Designing a minibinder against a DUF3168 domain-containing protein

A protein surface that mixes helix, strand and loop poses a chemical problem. Greasy side chains favor burial, but any polar group buried alongside them gives up its water and needs a new partner. The site studied here, on a DUF3168 domain-containing protein, is such a surface. All structures, and all verdicts on whether binding rises, falls or holds, are computed rather than measured.

Target sequence: MVDIKQIYFDLGNAVKGICDKVYPRNRPKAVDTKIGSYIVVSLPYSIRNNEMNYDGSYNDYTTTIQIEVYVRDKASSANPNGFSPSEMDKKVKAVLERFPISTDNIIVTRPNVAIQADDGAGFSVTIIQGRLRTR

Starting binder, 67 residues: SERDRLIRRIRRLERRVEDYARRTGEGISIEVRLSARVDEEDLRSVLRIIRALLEVNGVPELFEGVN

The predicted pose of the binder on its target:
């Protein structure tokens, strides 16, 4: 049986060192100007396992996890709202290479990617989703 | 234009992955949202990310043959 706090800890550890910061649950309202990239790990569907009324021996239940990679836009005269593709590419590839995320508590596989070039708030974002199974 | 060609390739890859997922029951998907200001460098980065995703999911062949 796995609690939500442990899942966030495991997810954060799995993606640490790729960006300047890792945040749980929610995108921060503001980040220090020196932060050039960050990751948000979240569970867009609550892990409320109604089937855990068994003895907790079953791990067929899955949910979606979300890893959001943010990279600060680099404006230029040629692209004043510029997307930073080389930095995003590096960060996303590093996250994808951490899969399968396997700990004593969870396994996360089958990453899916949604890519946004510019979020209008000074960062570009790539959203990676994966399938979590509890152990 | 090269930009338009790259955009079309990304859209074909999205459809190819969707068809694969439907055919096999696999949960892989790609959804790309592009601003009107994307350039060729941006699009090539998107293609590299798509390639990496397909490799991690064990289906690198889905990237091949889409131009």
């Amino acid at each position: 049986m796995v609690d939500i706090k442990q899942i966030y800890f495991d997810l954060g550890n799995a993606v640490k060192g790729i960006c300047d910061k890792v945040y749980p649950r929610n995108r921060p309202k503001a980040v220090d100007t020196k932060i050039g990239s960050y990751i948000v790990v979240s569970l867009p569907y609550s892990i409320r396992n109604n089937e855990m009324n068994y003895d907790g021996s079953y791990n067929d239940y899955t949910t979606t996890i979300q890893i959001e990679v943010y990279v600060r836009d680099k404006a230029s005269s040629a692209n004043p709202n510029g997307f930073s593709p080389s930095e995003m590419d590096k960060k996303v590839k590093a996250v994808l290479e951490r899969f399968p995320i396997s700990t004593d508590n969870i396994i996360v596989t089958r990453p899916n990617v949604a890519i946004q070039a510019d979020d209008g708030a000074g960062f570009s974002v790539t959203i990676i989703q994966g399938r979590l199974r509890t152990r | 234009s090269e930009r338009d060609r790259l955009i079309r390739r990304i859209r074909r890859l999205e459809r190819r992955v969707e068809d694969y997922a439907r055919r096999t029951g696999e949960g892989i998907s790609i959804e790309v949202r592009l601003s009107a200001r994307v350039d060729e460098e941006d699009l090539r980065s998107v293609l590299r990310i798509i390639r990496a995703l397909l490799e991690v999911n064990g289906v690198p062949e889905l990237f091949e043959g889409v131009n």

Each trial makes several swaps in the running best and is compared with it. Swaps are always in the binder. The starting design, our first running best, cannot be placed reliably on the target.

Trial 1. Glu31Arg/Arg33Asp/Ser35Ala: good idea or bad idea for binding?

Result: Neither, really; predicted binding holds steady. The swaps reverse two charges on the binder's strand and remove a hydroxyl from the following loop. Neither design docks convincingly, so the starting design stays.

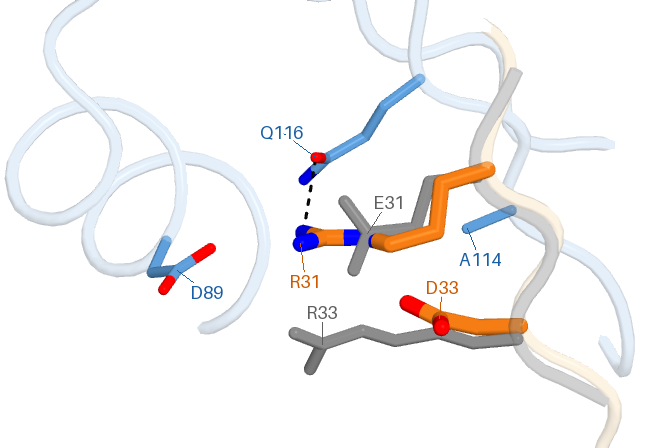
Glu31Arg/Arg33Asp with target Asp89, Ala114 and Gln116, the old binder overlaid on the new pose; in close-ups, old side chains are gray, new ones orange and target residues blue. Here and below, any dashes link polar atoms that lie close in one sampled model; the text counts only contacts that most of the models share.

Trial 2. Does Ile30Val/Ser35Thr/Ser45Asp/Arg48Tyr undermine the running best?

Result: Yes, predicted binding falls. Besides small strand and loop changes, the binder's second helix gains an acid and loses a positive charge. With no dependable placement before or after, contacts cannot explain the drop.

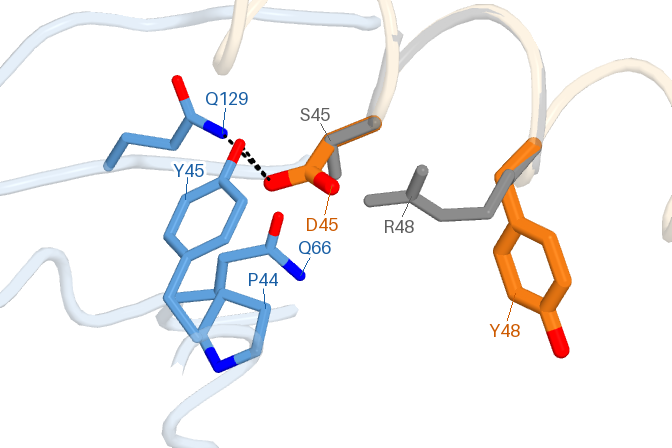
Ser45Asp/Arg48Tyr with target Pro44, Tyr45, Gln66 and Gln129, the old binder overlaid on the new pose.

Trial 3. Does the Gly27Asp/Ser29Tyr variant lose or gain affinity?

Result: It gains predicted affinity, and a defined interface appears. On the binder's strand, Tyr29 lies against target Asn112, makes a backbone hydrogen bond to it, and hydrogen-bonds to target Gln129. Asp27, in the preceding loop, grazes target Arg110 and Asn112. Tyrosine's broad ring and polar tip plausibly suit these amide side chains, though the swaps share the credit. This becomes the running best.

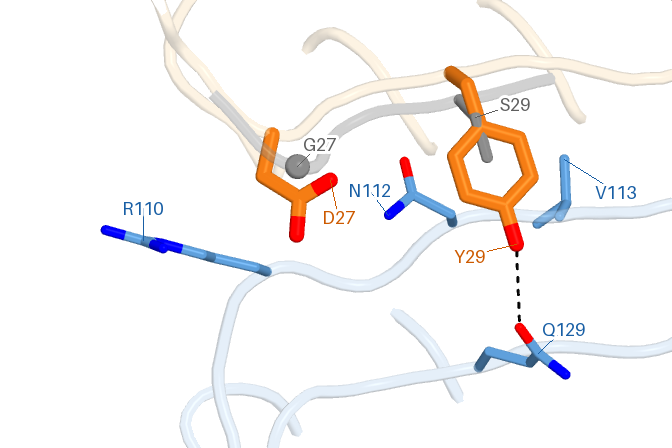
Gly27Asp/Ser29Tyr with target Arg110, Asn112, Val113 and Gln129.

Trial 4. Suppose Asp27Gln/Arg48Lys/Leu53Val were introduced. What would happen to binding?

Result: It would probably weaken. Gln27 grazes the same residues as before, and Lys48 preserves the salt bridge from the binder's second helix to target Asp89. On that helix, Leu53 touches target Leu96, Pro111, Asn112 and Val113, whereas the shorter valine reaches only Leu96 and Val113. Binder Ile49 also loses touch with Asp89. Looser packing is a likely cause.

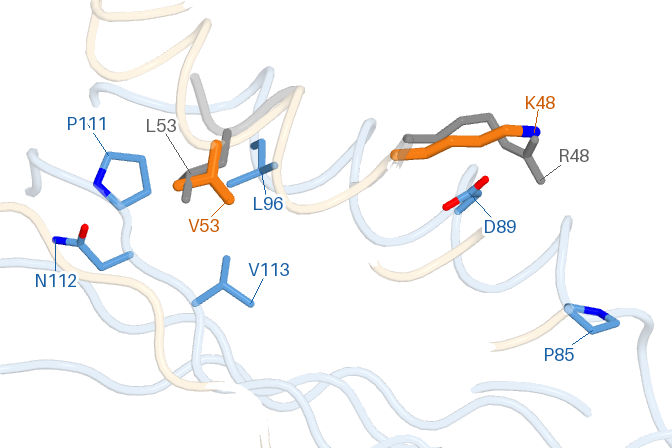
Arg48Lys/Leu53Val with target Asp89, Leu96, Pro111, Asn112 and Val113.

Trial 5. Is Glu41Asp/Asp42Pro a good or bad idea for binding?

Result: Bad idea; predicted binding drops. In the running best, Glu41 rests on target Pro85 and Asp42 brushes it, near the start of the binder's second helix. The variant has no reliable placement. Aspartate's shorter reach or proline's rigid backbone may disturb this end of the helix.

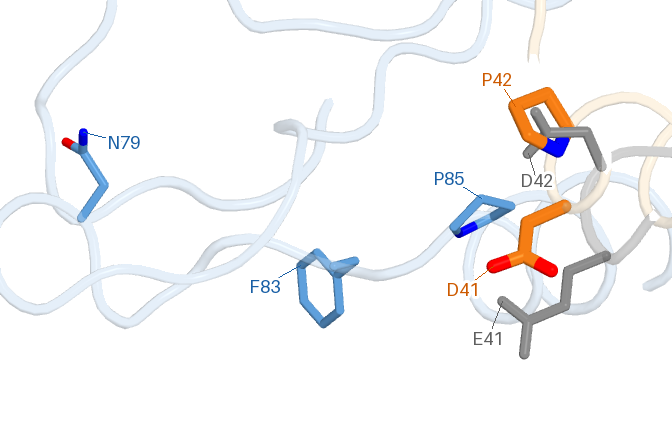
Glu41Asp/Asp42Pro with target Asn79, Phe83 and Pro85.

Trial 6. Does Ser45Asp/Arg48Thr undermine what the running best already does well?

Result: Yes, predicted binding falls sharply, and docking becomes uncertain. Binder Ser45 ordinarily sits against target Pro85 and hydrogen-bonds to its backbone, while Arg48 pairs with target Asp89. The swaps remove a hydroxyl donor and a positive charge while adding an acid near Asp89, so repulsion may replace attraction.

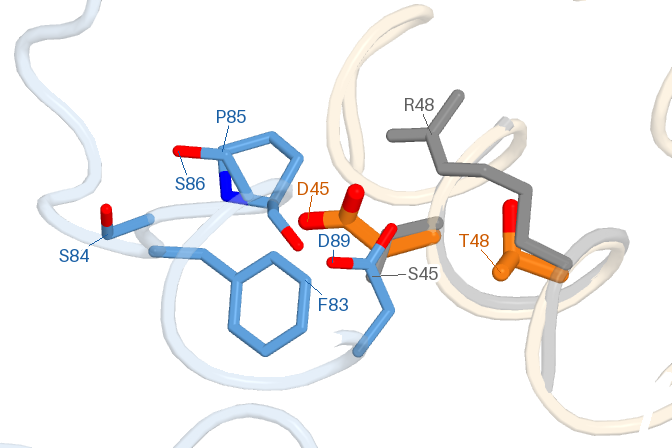
Ser45Asp/Arg48Thr with target Ser84, Pro85, Ser86 and Asp89, the variant overlaid on the earlier pose.

Trial 7. Relative to the running best, does Asp39Leu/Arg48Asn/Val56Tyr lose or gain affinity?

Result: It loses predicted affinity, along with a trustworthy placement. Binder Asp39, in a loop, has no steady target partner to lose at this stage. Neutral Asn48, however, cannot form the salt bridge to target Asp89, and tyrosine may be too bulky where Val56 nestles against target Leu96 and Pro111.

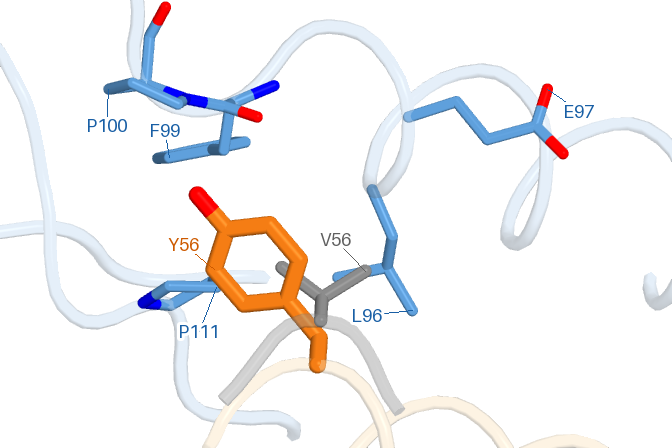
Val56Tyr with target Leu96, Glu97, Phe99, Pro100 and Pro111.

Trial 8. What would Ile28Thr/Tyr29Leu/Val56Met/Asn57Ala do to binding?

Result: It would probably weaken, and the variant does not dock clearly. Binder Ile28 only skims target Asn112, but the other positions have more at stake. Leu29 cannot reproduce tyrosine's hydrogen bond to target Gln129, Ala57 lacks the amide that bonds to the backbone of target Pro111, and Met56 puts a long chain where compact valine fits. Any of these could contribute.

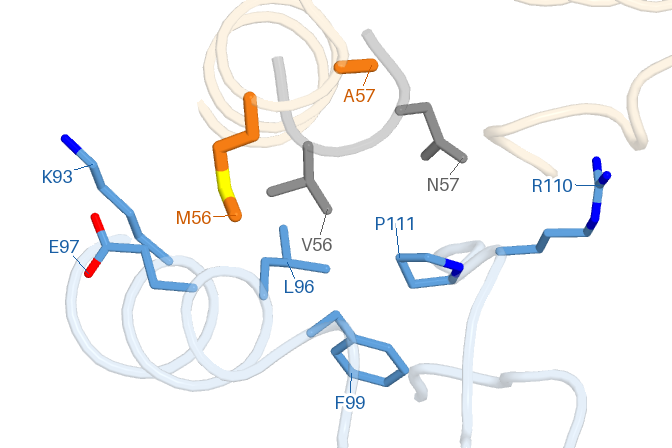
Val56Met/Asn57Ala with target Lys93, Leu96, Arg110 and Pro111.

Trial 9. Asp27His/Ile28Met/Asp39Ile/Glu41Asp: good idea or bad idea?

Result: Bad idea; modelled binding drops and the placement becomes doubtful. Binder positions 27 and 28 make only glancing contact around target Asn112, and position 39 makes nothing lasting. Glu41, which leans on target Pro85, is shortened again. These modest contacts do not clearly explain the loss.

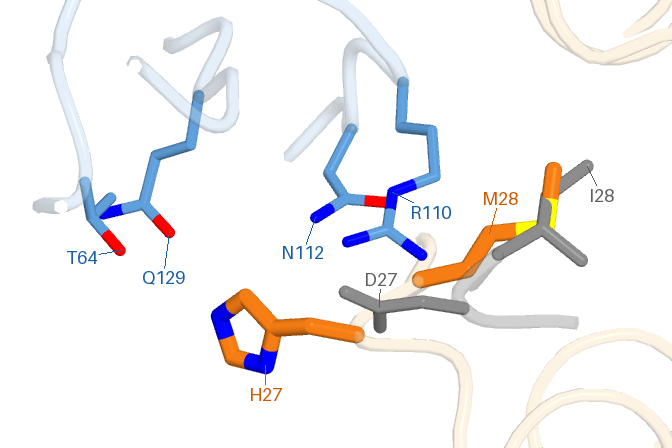
Asp27His/Ile28Met with target Thr64, Arg110, Asn112 and Gln129.

Trial 10. Does Glu31Asn/Arg37Asp undermine the running best's hold on the target?

Result: Yes, the prediction is weaker, with no settled docking. Binder Glu31 pairs backbone to backbone with target Val113 and Ile115 and lies against Ala114. Asparagine has the same backbone groups but generally favors strands less. In the binder's loop, Arg37 forms a salt bridge with target Asp118, which another aspartate would be expected to repel.

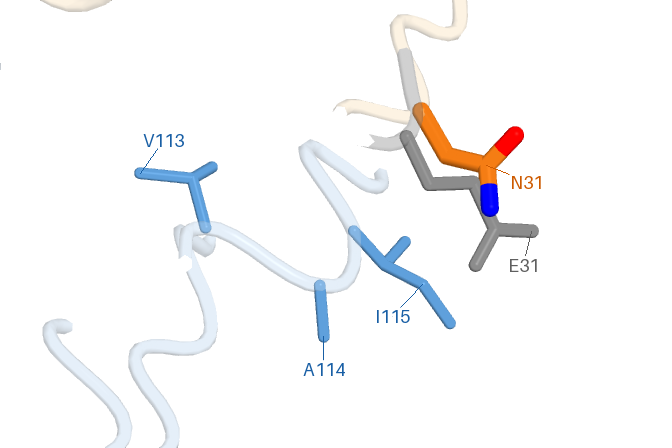
Glu31Asn with target Val113, Ala114 and Ile115.

Trial 11. Does the Ile28Tyr/Val46Ile variant lose or gain affinity?

Result: Neither gain nor loss is predicted. Binder Tyr28 makes fuller contact with target Asn112 than isoleucine does, and Ile46 meets target Ile115 just as valine does. More contact does not automatically improve a design, and the running best stays.

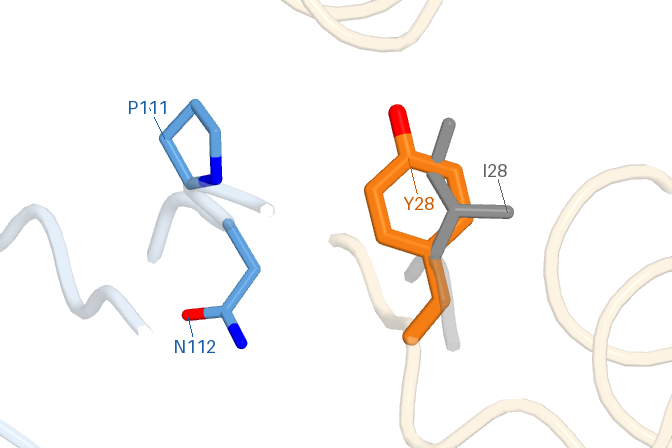
Ile28Tyr with target Pro111 and Asn112.

Trial 12. Suppose Glu31Ala/Arg33Phe/Arg48Leu/Leu53Glu were introduced. How would binding respond?

Result: It would probably weaken, and the modelled binder sits differently. Its position 31 trades backbone bonds with target Val113 and Ile115 for pairing with Gln116, while position 33 switches from Ile115 to Ala114. Leu48 gives up target Asp89 and merely skims Tyr45. Glu53 leaves the patch around target Leu96 and grazes Ala117 and Ile127. Removing a salt bridge while charging a greasy contact plausibly disfavors the original arrangement.

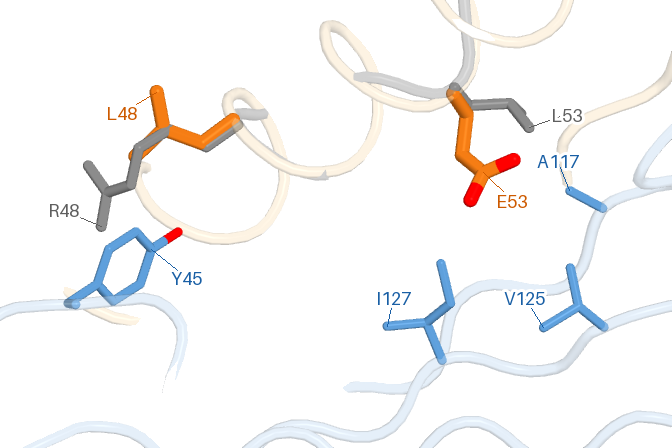
Arg48Leu/Leu53Glu with target Tyr45, Ala117, Val125 and Ile127, the old binder overlaid on the new pose.

Trial 13. Is Ile30Val/Asp42Ala/Val46Ala/Leu53Phe a good or bad idea for binding?

Result: Good idea; predicted affinity rises greatly. Binder Val30 and Ala42 turn glancing contacts into firm ones with target Val113 and Pro85, respectively, while Ala46 eases away from target Ile115. Phe53 lies on target Asn112 and Val113, without leucine's contacts to Leu96 and Pro111. Binder Glu41 gains a salt bridge to target Lys74. Three smaller side chains and one larger may let helix and strand seat better together, but no swap is isolated. This becomes the running best.

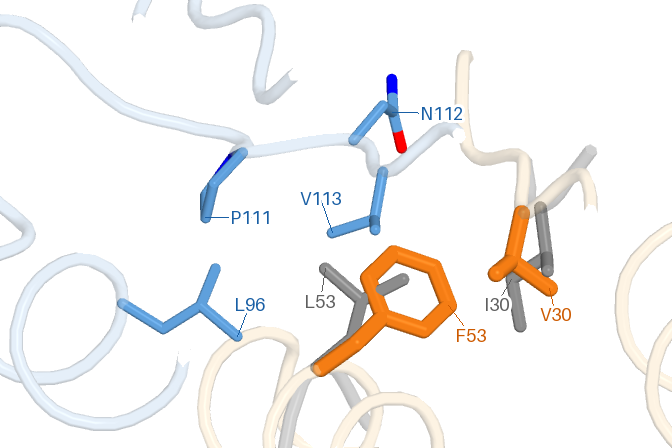
Ile30Val/Leu53Phe with target Leu96, Pro111, Asn112 and Val113.

Trial 14. Does Tyr29Ser/Val30Ile/Arg37Asp/Phe53Ala undermine what the running best does well?

Result: Yes, computed binding declines. Ser29 keeps the backbone bond to target Asn112 but loses tyrosine's packing there and its bond to Gln129. Ile30 and Ala53 still touch target Val113, though Ala53 misses Asn112. Asp37 forfeits the salt bridge to target Asp118. Binder Ser45 also loses a hydrogen bond to target Asp89, and Ala52 parts from target Lys93. Uncovering Asn112 by removing both rings may be part of the cost.

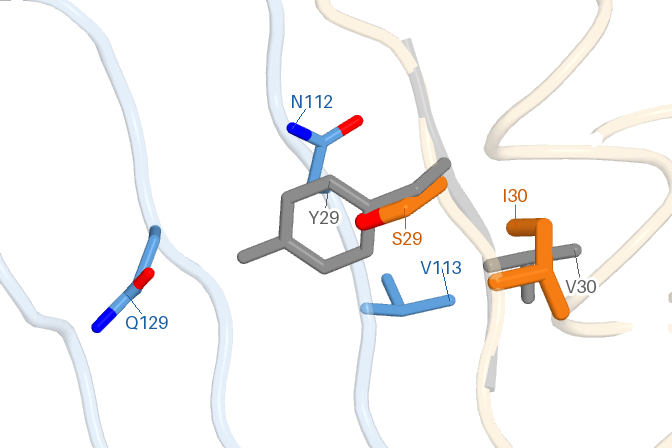
Tyr29Ser/Val30Ile with target Asn112, Val113 and Gln129.

Trial 15. Would Asp27Tyr/Glu41Asp/Val56Leu lose or gain affinity?

Result: It loses a great deal of predicted affinity and cannot be placed with confidence. In the running best, Asp27 makes a backbone hydrogen bond to target Asn112, Glu41 reaches target Lys74 and Pro85, and Val56 fits against target Leu96 and Pro111. A shorter acid may fall short, and leucine may crowd valine's niche. Swaps that look conservative are not necessarily harmless.

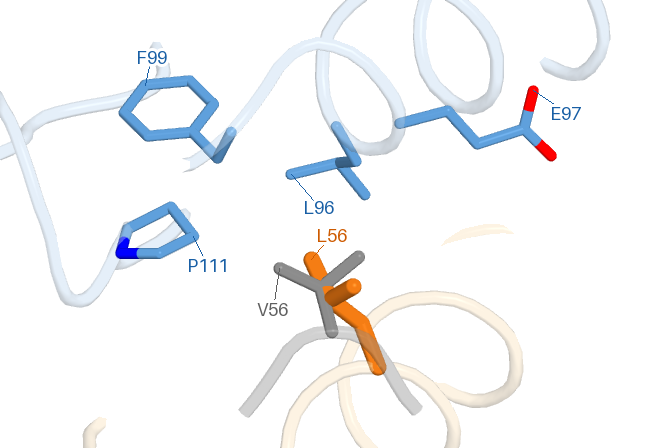
Val56Leu with target Leu96, Glu97, Phe99 and Pro111.

Trial 16. What would happen to binding with Ile28Val/Tyr29His/Glu31Ser/Ile49Thr?

Result: It would probably weaken a great deal, with no credible docking left. Binder Ile49 fits against target Asp89, Val92 and Ile115, spanning helix and strand, and threonine brings a smaller, polar group into that largely greasy spot. His29 may not reach target Gln129, and Ser31 alters a residue paired with the target's strand. Position 28 has only a light touch on target Asn112 to lose.

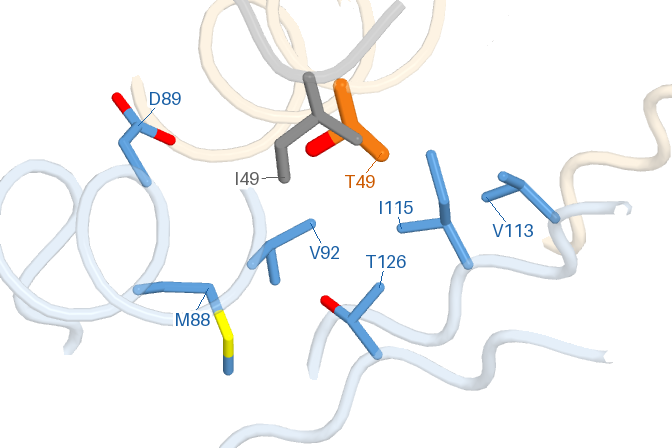
Ile49Thr with target Met88, Asp89, Val92, Val113, Ile115 and Thr126.

Trial 17. Asp39Gln/Arg48Asp/Phe53Tyr: good idea or bad idea for binding?

Result: Bad idea; predicted binding drops steeply and the docking is unresolved. Binder Asp39 now forms a salt bridge with target Lys74, which neutral glutamine cannot keep. Asp48 confronts target Asp89 with a like charge, and Tyr53 adds a hydroxyl that may lack a partner near target Val113. The charge changes prevent any verdict on that hydroxyl alone.

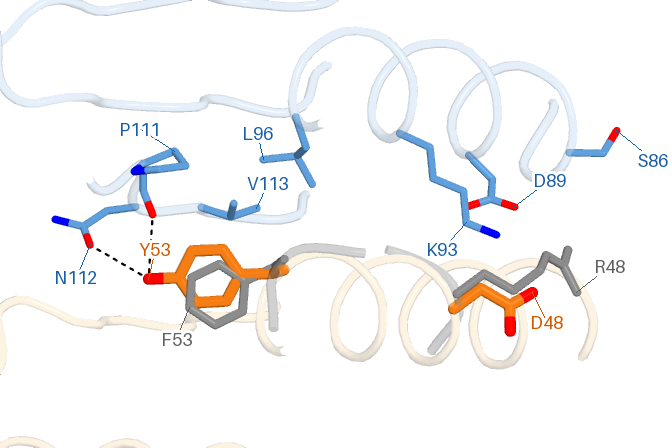
Arg48Asp/Phe53Tyr with target Asp89, Lys93, Leu96, Asn112 and Val113.

Trial 18. Does Leu6Arg/Tyr29Ser/Ala42Met/Ala46Val undermine the running best?

Result: Yes, and the predicted loss is large. Ser29 again retains only its backbone bond to target Asn112. Met42 contacts target Phe83 and Ala117 instead of Pro85, Val46 presses on target Ile115, and binder Ser45 loses its packing against target Asp89. The added bulk may shift the second helix. Position 6, on the first helix, has no lasting target contact either way, though arginine could disturb the binder's own fold.

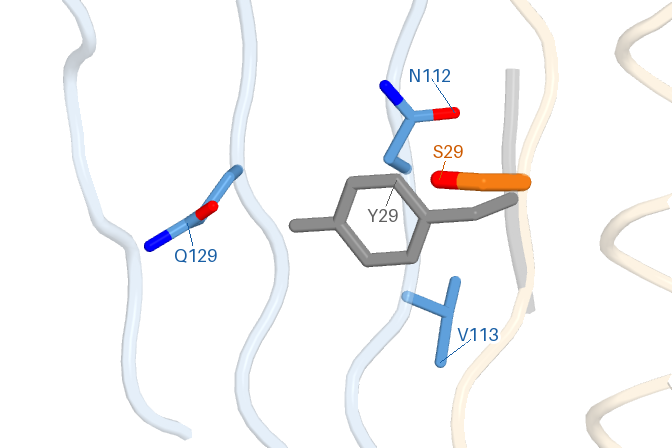
Tyr29Ser with target Asn112, Val113 and Gln129.

Trial 19. Does the Arg9Met/Arg33Ser/Ala36Asp variant lose or gain affinity?

Result: It gains predicted affinity. Binder Ser33 keeps the backbone pairing with target Ile115 while giving up arginine's contact with Gln116. Position 9 in the first helix and position 36 in a loop have no steady target partner before or after. The contacts do not explain the gain, and the variant becomes the running best.

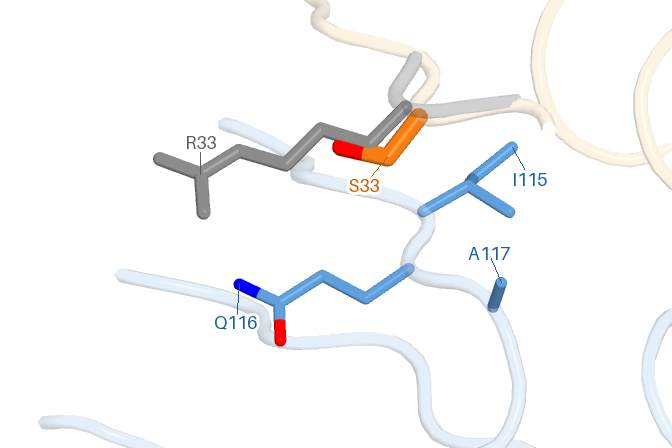
Arg33Ser with target Ile115, Gln116 and Ala117.

That design is the best overall. It carries the swaps from trials 3, 13 and 19, has a confidently modelled interface, and is predicted to bind far better than the start.

Final binder: SERDRLIRMIRRLERRVEDYARRTGEDIYVEVSLSDRVDEEALRSALRIIRAFLEVNGVPELFEGVN

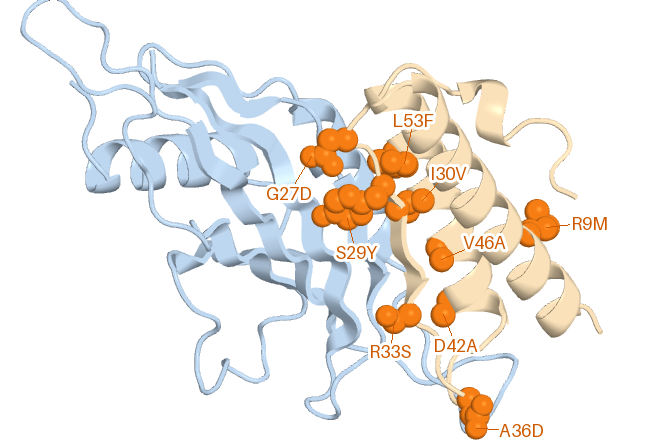
The final complex, with the target pale blue, the binder pale orange and side chains that differ from the start as orange spheres.

What does this target want? Since swaps always come in groups, preferences at single positions are inferences. The predictions favor a binder strand whose backbone, at positions 29, 31 and 33, pairs with target Val113 and Ile115. Tyr29 adds a ring against target Asn112 and a hydrogen bond to Gln129, while binder Val30 and Val32 supply greasy contacts. Just before the strand, binder Glu26 forms a salt bridge with target Arg110, and Asp27 makes a backbone bond to Asn112.

Along the binder's second helix, the predictions favor small residues at 42, 45 and 46, with serine at 45 for hydrogen bonding, and arginine at 48 opposite target Asp89. Hydrophobic Ile49 fits among target Met88, Val92 and Ile115, Phe53 covers Asn112 and Val113, and compact Val56 meets Leu96 and Pro111. Binder Asn57 bonds to the backbone of Pro111. Near the helix's other end, binder Arg37 rests on target Phe83, while Asp39 and Glu41 hydrogen-bond to target Ser76 and Ser84.

The predictions disfavor designs that put acids at binder positions 37, 45 or 48, replace Tyr29, shorten Glu41, enlarge Val56, make position 49 polar, or make position 53 small or polar.